Designing an antibody Fv against an Acidimicrobiia ATP-binding protein

The target is an ATP-binding protein from Acidimicrobiia, possibly a single domain of it: MSGVANHTIEIEIPPRPDYVSLVRVVVAAAAELDPSLEPPRVDDLRVAVSEATTNAIQAHIRSGCTRPVRVSCQRSGGQVSVVVSDEGPGFDADALLQATPSDTPVRLGRESGMGISIMRALADESSIDSGPHGTDVHLRFEQP

The starting Fv, numbered sequentially along each chain, is: VH: EVQLQESGAELMKPGASVKISCKATGYSLFWHINEWIKQRPGHSLEWIGEIRHLFGKTYYNEKVKGKVTFTADASSNTAYMQLSSLTSEDSAVYYCARNNIDGSYWGQGTTLTVSS VL: DIELTQSPATLSVTPGDSVSLSCRASQSVQKELHWYQQKSHESPRLLIKYASSRMSGIPSRFSGSGSGTDFTLSINSVETEDFGVYFCQQGGDYPLTFGGGTKLDIK

Co-folded model of the target and the binder:
């Protein structure tokens, strides 16, 4: 079990929206260490990680969970992997099913359905592990 | 490609312990969920539990309390399930699995036979 | 523990028939209900996740529906490779649990 100093940064944030920017800064800075991801890939990472973190915070807020959201960022072989972990009630599959292109303008800026599509489009690999006591979103970014 | 390869069949005596392995290829098991499922002959599937190694999120079925322990070895990318104090009721096929929104991956199953 | 009751226990059909398999939960699991297929001597295969979301590579003749406590797996025009046992599984609360299965046999 790799548990330490293998280019892994772990942080915990309060489940508050104003901490999304902190996560974005930390993870982007990690991605910019030598060997850096290309600037457009770092921008993609910023967006995808912000969406994942927002979803995790919303899950805690909706369930009244005050425990931290946890984020892990690992660099390996020209790749950056980020996991955003929450302890909410689990992933809403209806958001996935409703993420098809929709003519519902009232949803402009809505995060859940649009955010998952965005994460999948921007990351080279994405996966979601979910259960009754929380969801882990894994995003991986590769250098071109 | 993602694959899960379990250890081979085991024949054990009552009271012994056994450790079933599940080697992952195509992904790092450290970053992802690992589940274990039991199936006795003539019975349905039984969820044993799950572990998400990164943040130490481990959940065991109460029915296996004290019998089962999940571990992993990051260097070999292998998950383990140890069963202790074996009885004939532990005779079953044991699956490791990774199931998420985008994929469902199961090992081939490990047949455990406990006989006197 | 959330109990899942599947019916019928066995369903004998001819290829080309359409069938529906039932799974009833002892309490609401909302949409946290998943369907697996298991053929003889094989690992289970996930067909449908979250009641109605078909997994990649699963033929369109498989569909799922339901919410809360009552769920249905439908197979439109059964093919010979579809015979086997079908399990429902709930993910709504720990411990995760499986139904007793429905065996789909050739008539």
């Amino acid at each position: 079990m790799s548990g330490v100093a293998n280019h892994t940064i772990e942080i915990e944030i309060p489940p508050r929206p104003d901490y999304v920017s902190l996560v974005r800064v930390v993870v982007a800075a990690a991605a910019e260490l030598d060997p850096s991801l290309e600037p457009p890939r770092v921008d993609d990472l910023r967006v995808a990680v912000s969406e994942a973190t927002t979803n995790a915070i919303q899950a805690h807020i909706r369930s009244g969970c005050t425990r931290p959201v946890r984020v892990s960022c690992q660099r390996s072989g020209g790749q950056v992997s980020v996991v955003v972990s929450d302890e909410g009630p689990g992933f809403d599959a209806d958001a996935l099913l409703q993420a098809t292109p929709s003519d519902t303008p009232v949803r402009l800026g809505r995060e859940s359905g649009m955010g998952i599509s965005i994460m999948r489009a921007l990351a080279d690999e994405s996966s979601i592990d979910s259960g009754p006591h929380g969801t882990d979103v894994h995003l991986r970014f590769e250098q071109p | 490609e993602v694959q899960l390869q379990e250890s081979g069949a085991e024949l054990m005596k009552p009271g012994a312990s056994v450790k079933i392995s599940c080697k992952a290829t195509g992904y790092s098991l450290f970053w992802h969920i690992n589940e274990w499922i039991k199936q006795r002959p003539g019975h349905s599937l039984e969820w044993i539990g799950e572990i998400r190694h990164l943040f130490g999120k481990t959940y065991y079925n109460e029915k296996v309390k004290g019998k089962v322990t999940f571990t992993a070895d990051a260097s070999s990318n292998t998950a383990y399930m140890q069963l202790s104090s074996l009885t004939s009721e532990d005779s079953a096929v044991y699956y490791c699995a990774r199931n998420n929104i985008d994929g469902s991956y199961w090992g081939q199953g490990t047949t455990l036979t406990v006989s006197s | 523990d959330i109990e899942l009751t599947q019916s019928p226990a066995t369903l004998s059909v001819t290829p080309g028939d359409s069938v529906s398999l039932s799974c009833r939960a002892s309490q609401s699991v909302q949409k946290e209900l998943h369907w697996y297929q298991q053929k003889s001597h094989e690992s289970p295969r996930l067909l449908i996740k979250y009641a109605s979301s078909r997994m990649s590579g699963i033929p369109s003749r498989f569909s799922g529906s339901g919410s809360g406590t009552d769920f249905t797996l439908s197979i439109n025009s059964v093919e010979t490779e579809d015979f086997g046992v079908y399990f429902c599984q709930q993910g709504g609360d720990y411990p995760l649990t499986f139904g007793g299965g429905t065996k789909l046999d050739i008539k």

All structures and binding effects here are predicted by computation, not measured in a laboratory.

Following VH Trp31→Ile and VL Ser52→Val, the target is predicted to be bound worse than by the starting design, our first baseline. In CDR-H1, tryptophan covers target Gln74, Ser81, Val83 and His138, whereas isoleucine reaches only His138. The VL replacement loses just a glancing contact with target Leu97, so the missing ring is the likelier cause, though neither change is isolated.

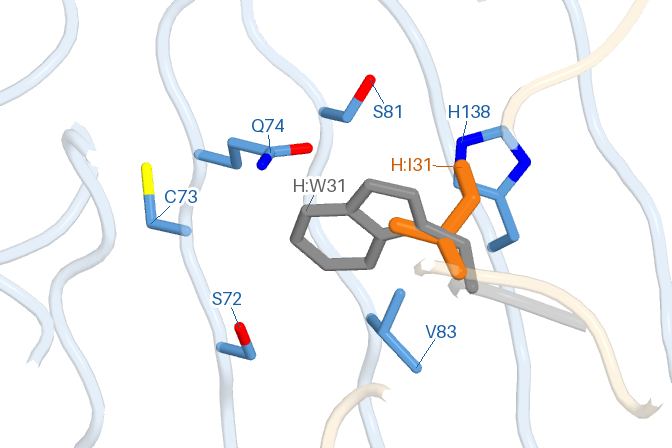
VH Trp31→Ile, with the old side chain gray, the new one orange, and target residues including Gln74, Val83 and His138 blue. Here and below, any dashes link polar atoms that lie close in one sampled model; the text counts only contacts that most of the models share.

In this binder, VH Phe30→His with VH Asn100→Asp is expected to reduce binding. The CDR-H3 asparagine hydrogen-bonds to target Asp129, while aspartate puts a like charge beside it, and the pose shifts. Repulsion is plausible, although VH His30, which grazes target Gln74, may contribute.

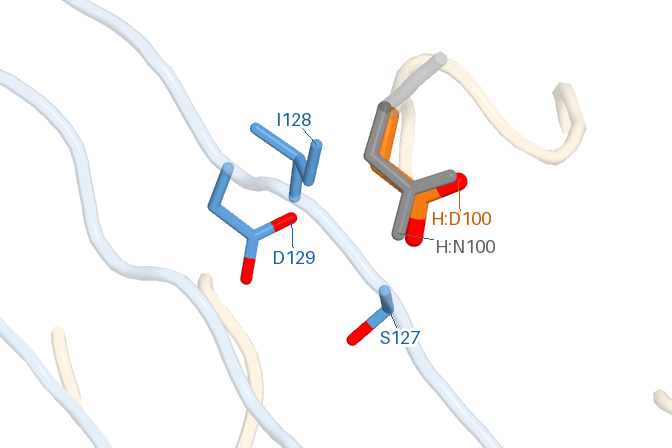
VH Asn100→Asp beside target Ser127, Ile128 and Asp129.

For VL Tyr94→Gln, the computed binding outlook is strongly negative. This CDR-L3 tyrosine rests against target loop residues Pro132 and His133, and with glutamine no reliable pose emerges. A flexible amide probably cannot replace the ring's flat packing surface.

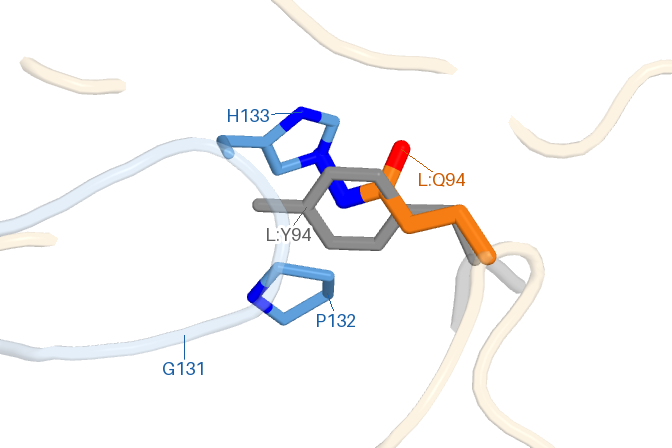
VL Tyr94→Gln beside target Pro132 and His133.

For VH Phe55→Trp, the predicted outcome is a gain of affinity, and this becomes the baseline. In CDR-H2, tryptophan keeps the packing against target Arg70, Ser72 and Ser85 and adds a hydrogen bond to Ser85. The larger ring and its NH donor apparently outweigh hydrogen bonds lost by VH Arg52 and VH Lys57.

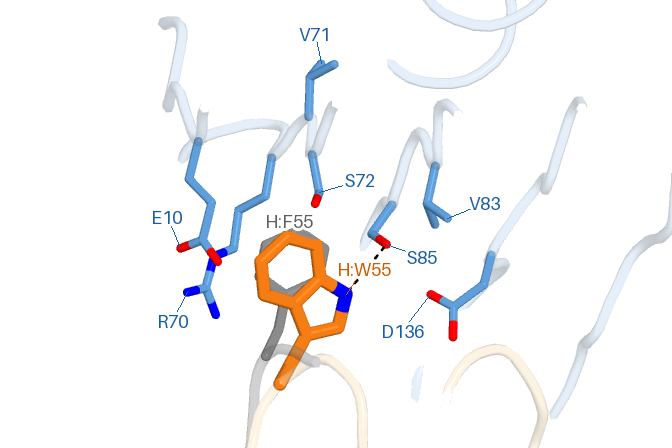
VH Phe55→Trp beside target Arg70, Ser72 and Ser85.

Following VH Asn100→Glu, modelled binding about matches the baseline, which stays. Glutamate gives up the hydrogen bond to target Asp129, but VH His32 gains one. The longer acid only skims Asp129, perhaps avoiding the close repulsion suggested for aspartate.

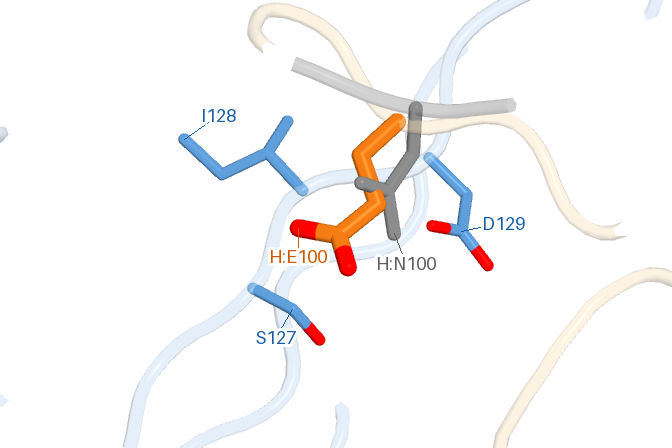
VH Asn100→Glu beside target Ser127, Ile128 and Asp129.

Together, VH Trp55→Asn and VH Asp102→Tyr are predicted to reduce binding sharply. They remove both the ring lying on the target's strands and the CDR-H3 charge that pairs with target Arg120. No dependable pose remains, and either replacement could be responsible.

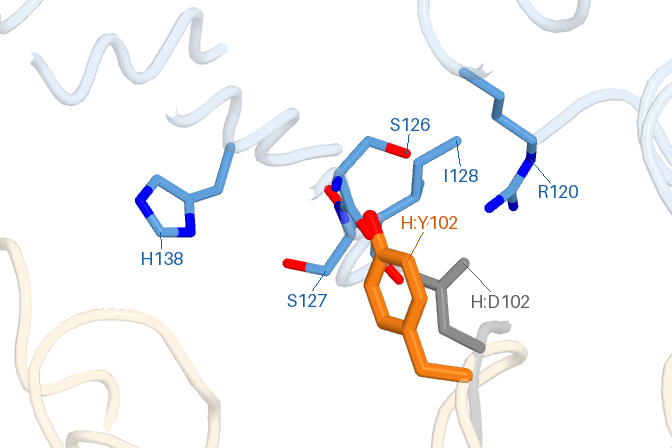
VH Asp102→Tyr, laid onto the earlier design's pose, near target Arg120, Ser127 and Ile128.

With VH Asp102→Asn and VL Tyr94→Ile, the computed outlook is strongly negative. Neutral asparagine cannot form the salt bridge to target Arg120, and isoleucine lacks the ring that meets target Pro132. The pose is uncertain. Since replacing VL Tyr94 alone has already been costly, this trial cannot establish that the charge is essential.

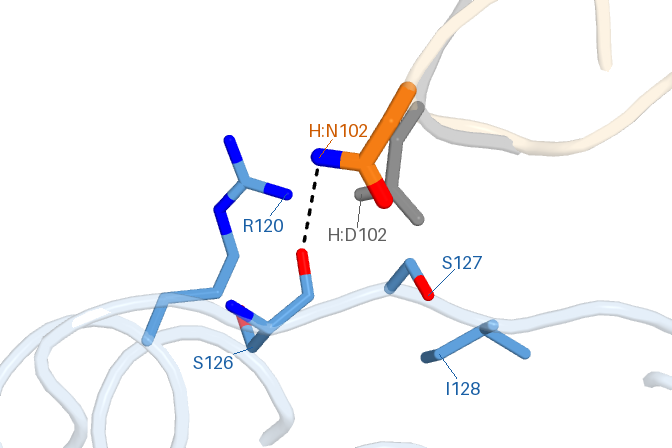
VH Asp102→Asn near target Arg120, Ser127 and Ile128.

For VH Ser28→Glu with VL Gly92→Asn, the prediction is a gain of affinity, and both enter the baseline. VH position 28 has no lasting target contact before or after, and VL position 92 brushes target Pro132 either way. The contacts do not explain this gain.

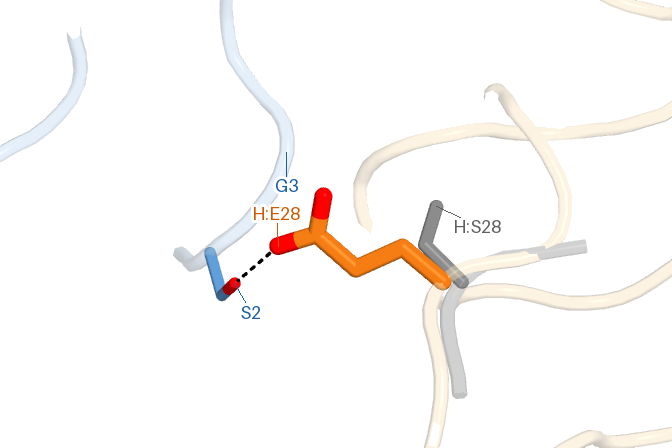
VH Ser28→Glu with target Ser2 and Gly3.

Following VL Asp93→Ala, the target is expected to be bound about as well as by the baseline, so aspartate stays. Both side chains merely graze target Pro132, suggesting that this CDR-L3 charge contributes little.

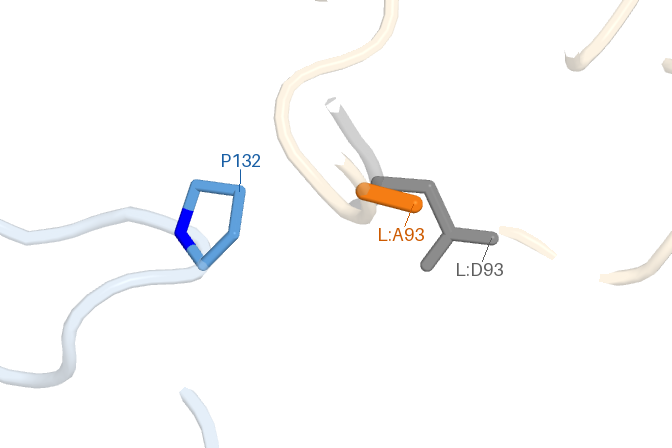
VL Asp93→Ala near target Pro132.

In this binder, VH Arg52→Asn with VH Trp55→His greatly reduces predicted binding. The short, neutral asparagine loses arginine's salt bridge to target Asp136 and its hydrogen bond and packing with target His133. VH His55 hydrogen-bonds to Asp136 but gives up the packing on target Arg70, Ser72 and Ser85. Both CDR-H2 losses may matter.

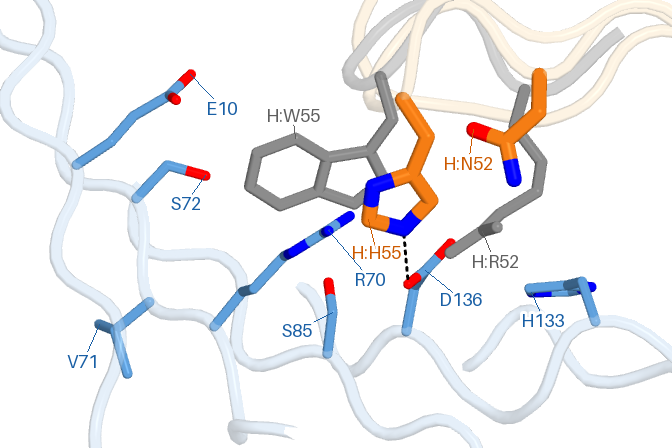
VH Arg52→Asn and VH Trp55→His near target Arg70, Ser85, His133 and Asp136.

For VH Ile33→Ser, the modelled outlook is neutral, and the baseline stands. Isoleucine's packing against target Asp129 and His133 gives way to a backbone hydrogen bond to Asp129. Meanwhile VH Ile101 gains contact with target Phe91 and Ile128, which may compensate.

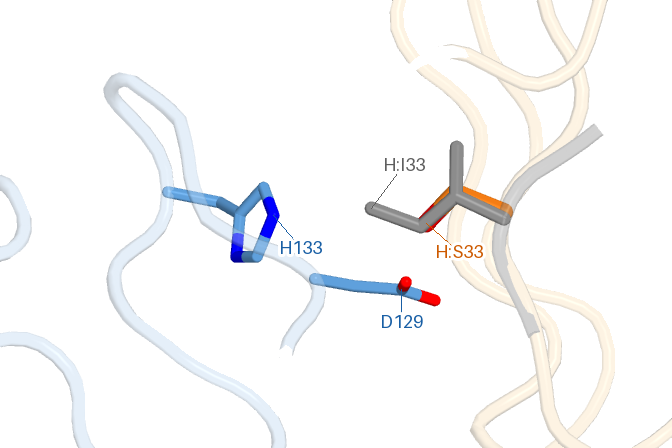
VH Ile33→Ser beside target Asp129 and His133.

For VH Asp102→Glu, the predicted outcome is essentially unchanged affinity, and aspartate is retained. Glutamate preserves the salt bridge to target Arg120, the packing on Ser127 and the hydrogen bond to the Ile128 backbone. The site seems to accept an acid of either length.

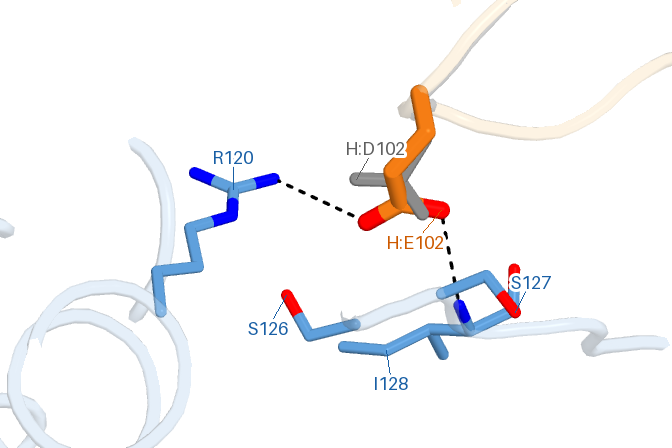
VH Asp102→Glu near target Arg120, Ser127 and Ile128.

Following VH Trp31→Ser, predicted binding is weaker than the baseline's. Serine makes a backbone hydrogen bond to target His138 but loses the packing across Gln74, Ser81, Val83 and His138. Made alone, this replacement is cleaner evidence that these target strands favor a broad side chain.

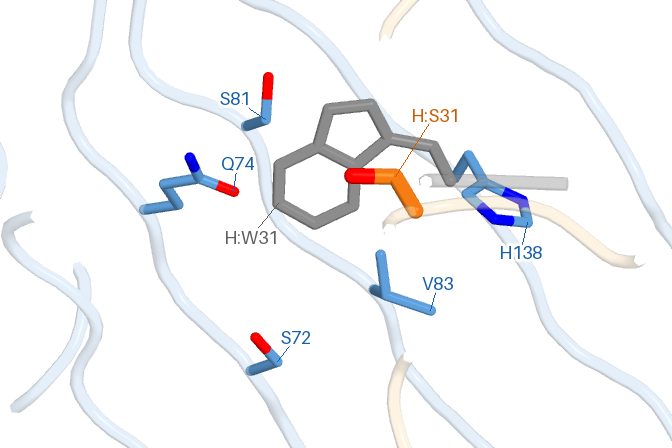
VH Trp31→Ser beside target Gln74, Ser81, Val83 and His138.

Together, VH Trp31→Tyr and VH Ile101→Val are computed to boost binding, and both join the baseline. Tyrosine keeps a ring against target Gln74, Ser81 and His138 and adds a hydrogen bond to Gln74. Where the baseline's isoleucine meets only target Leu96, valine also nestles against Phe91 and Ile128 and makes a backbone-to-backbone hydrogen bond with Ile128. VH His32 gains hydrogen bonds to target Asp129 and His138, while others are lost at VH positions 55, 100 and 102. Neither replacement can be credited alone.

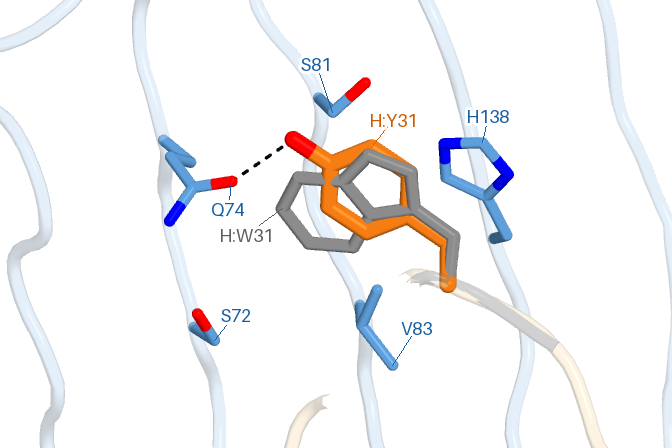
VH Trp31→Tyr beside target Gln74, Ser81 and His138.

With VL Tyr50→Thr and VL Asp93→Tyr, the predicted outlook is negative. The CDR-L2 tyrosine lies against target Phe91 and Ala93, whereas threonine only brushes target Asp94. VL position 93 still scarcely reaches target Pro132, so the lost packing is the more plausible cause.

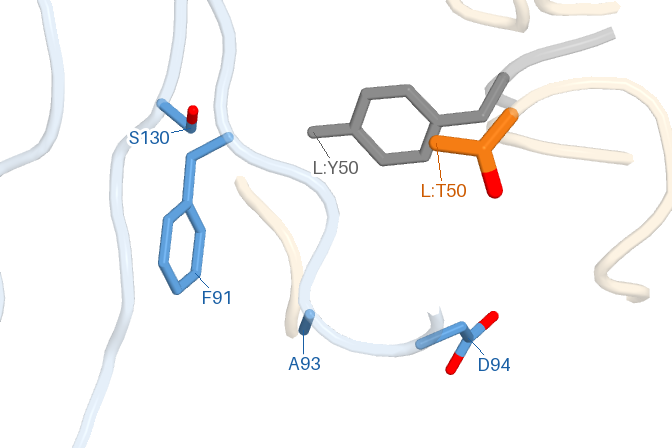
VL Tyr50→Thr near target Phe91, Ala93 and Asp94.

For VH Arg52→Ser with VL Tyr50→Ser, the expected outcome is a large loss of affinity. VH Ser52 gives up the salt bridge to target Asp136 and contacts with Ser85 and His133, while VL Ser50 loses the packing on target Phe91 and Ala93. Serine seems too short at both sites, though their shares cannot be separated.

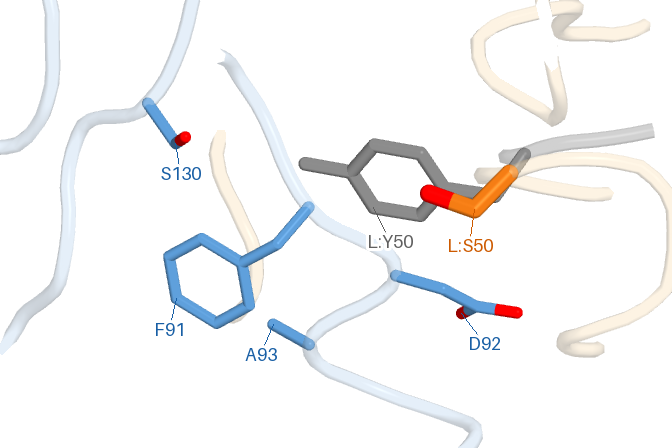
VL Tyr50→Ser near target Phe91 and Ala93.

The best design carries VH Ser28→Glu, Trp31→Tyr, Phe55→Trp and Ile101→Val, plus VL Gly92→Asn. It has a confidently modelled interface and is predicted to bind far better than the start: VH: EVQLQESGAELMKPGASVKISCKATGYELFYHINEWIKQRPGHSLEWIGEIRHLWGKTYYNEKVKGKVTFTADASSNTAYMQLSSLTSEDSAVYYCARNNVDGSYWGQGTTLTVSS VL: DIELTQSPATLSVTPGDSVSLSCRASQSVQKELHWYQQKSHESPRLLIKYASSRMSGIPSRFSGSGSGTDFTLSINSVETEDFGVYFCQQGNDYPLTFGGGTKLDIK

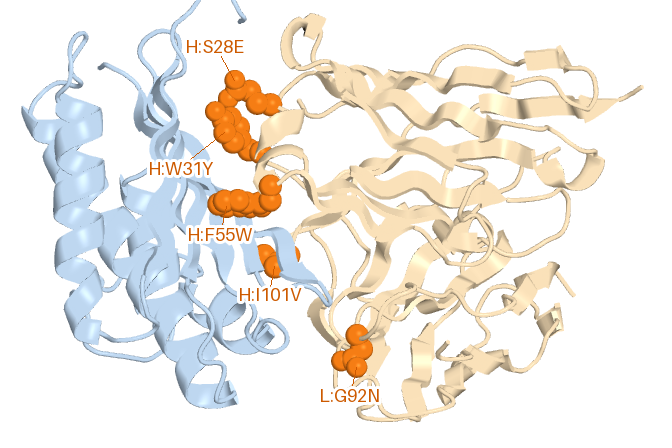
The final complex, with the target pale blue, the binder pale orange, and side chains that differ from the start as orange spheres.

Against this target, the predictions favor broad aromatic side chains on the strands: tyrosine or tryptophan at VH 31, facing target Gln74 and His138, and tryptophan at VH 55, facing target Arg70, Ser72 and Ser85. They also favor tyrosine at VL 94 against target Pro132. Less directly, paired replacements support tyrosine at VL 50 and a compact hydrophobic residue at VH 101, both near target Phe91, along with arginine at VH 52 for target Asp136 and an acid at VH 102 for target Arg120. The predictions argue against shrinking the aromatic contacts, removing those salt bridges, or placing aspartate at VH 100 beside target Asp129.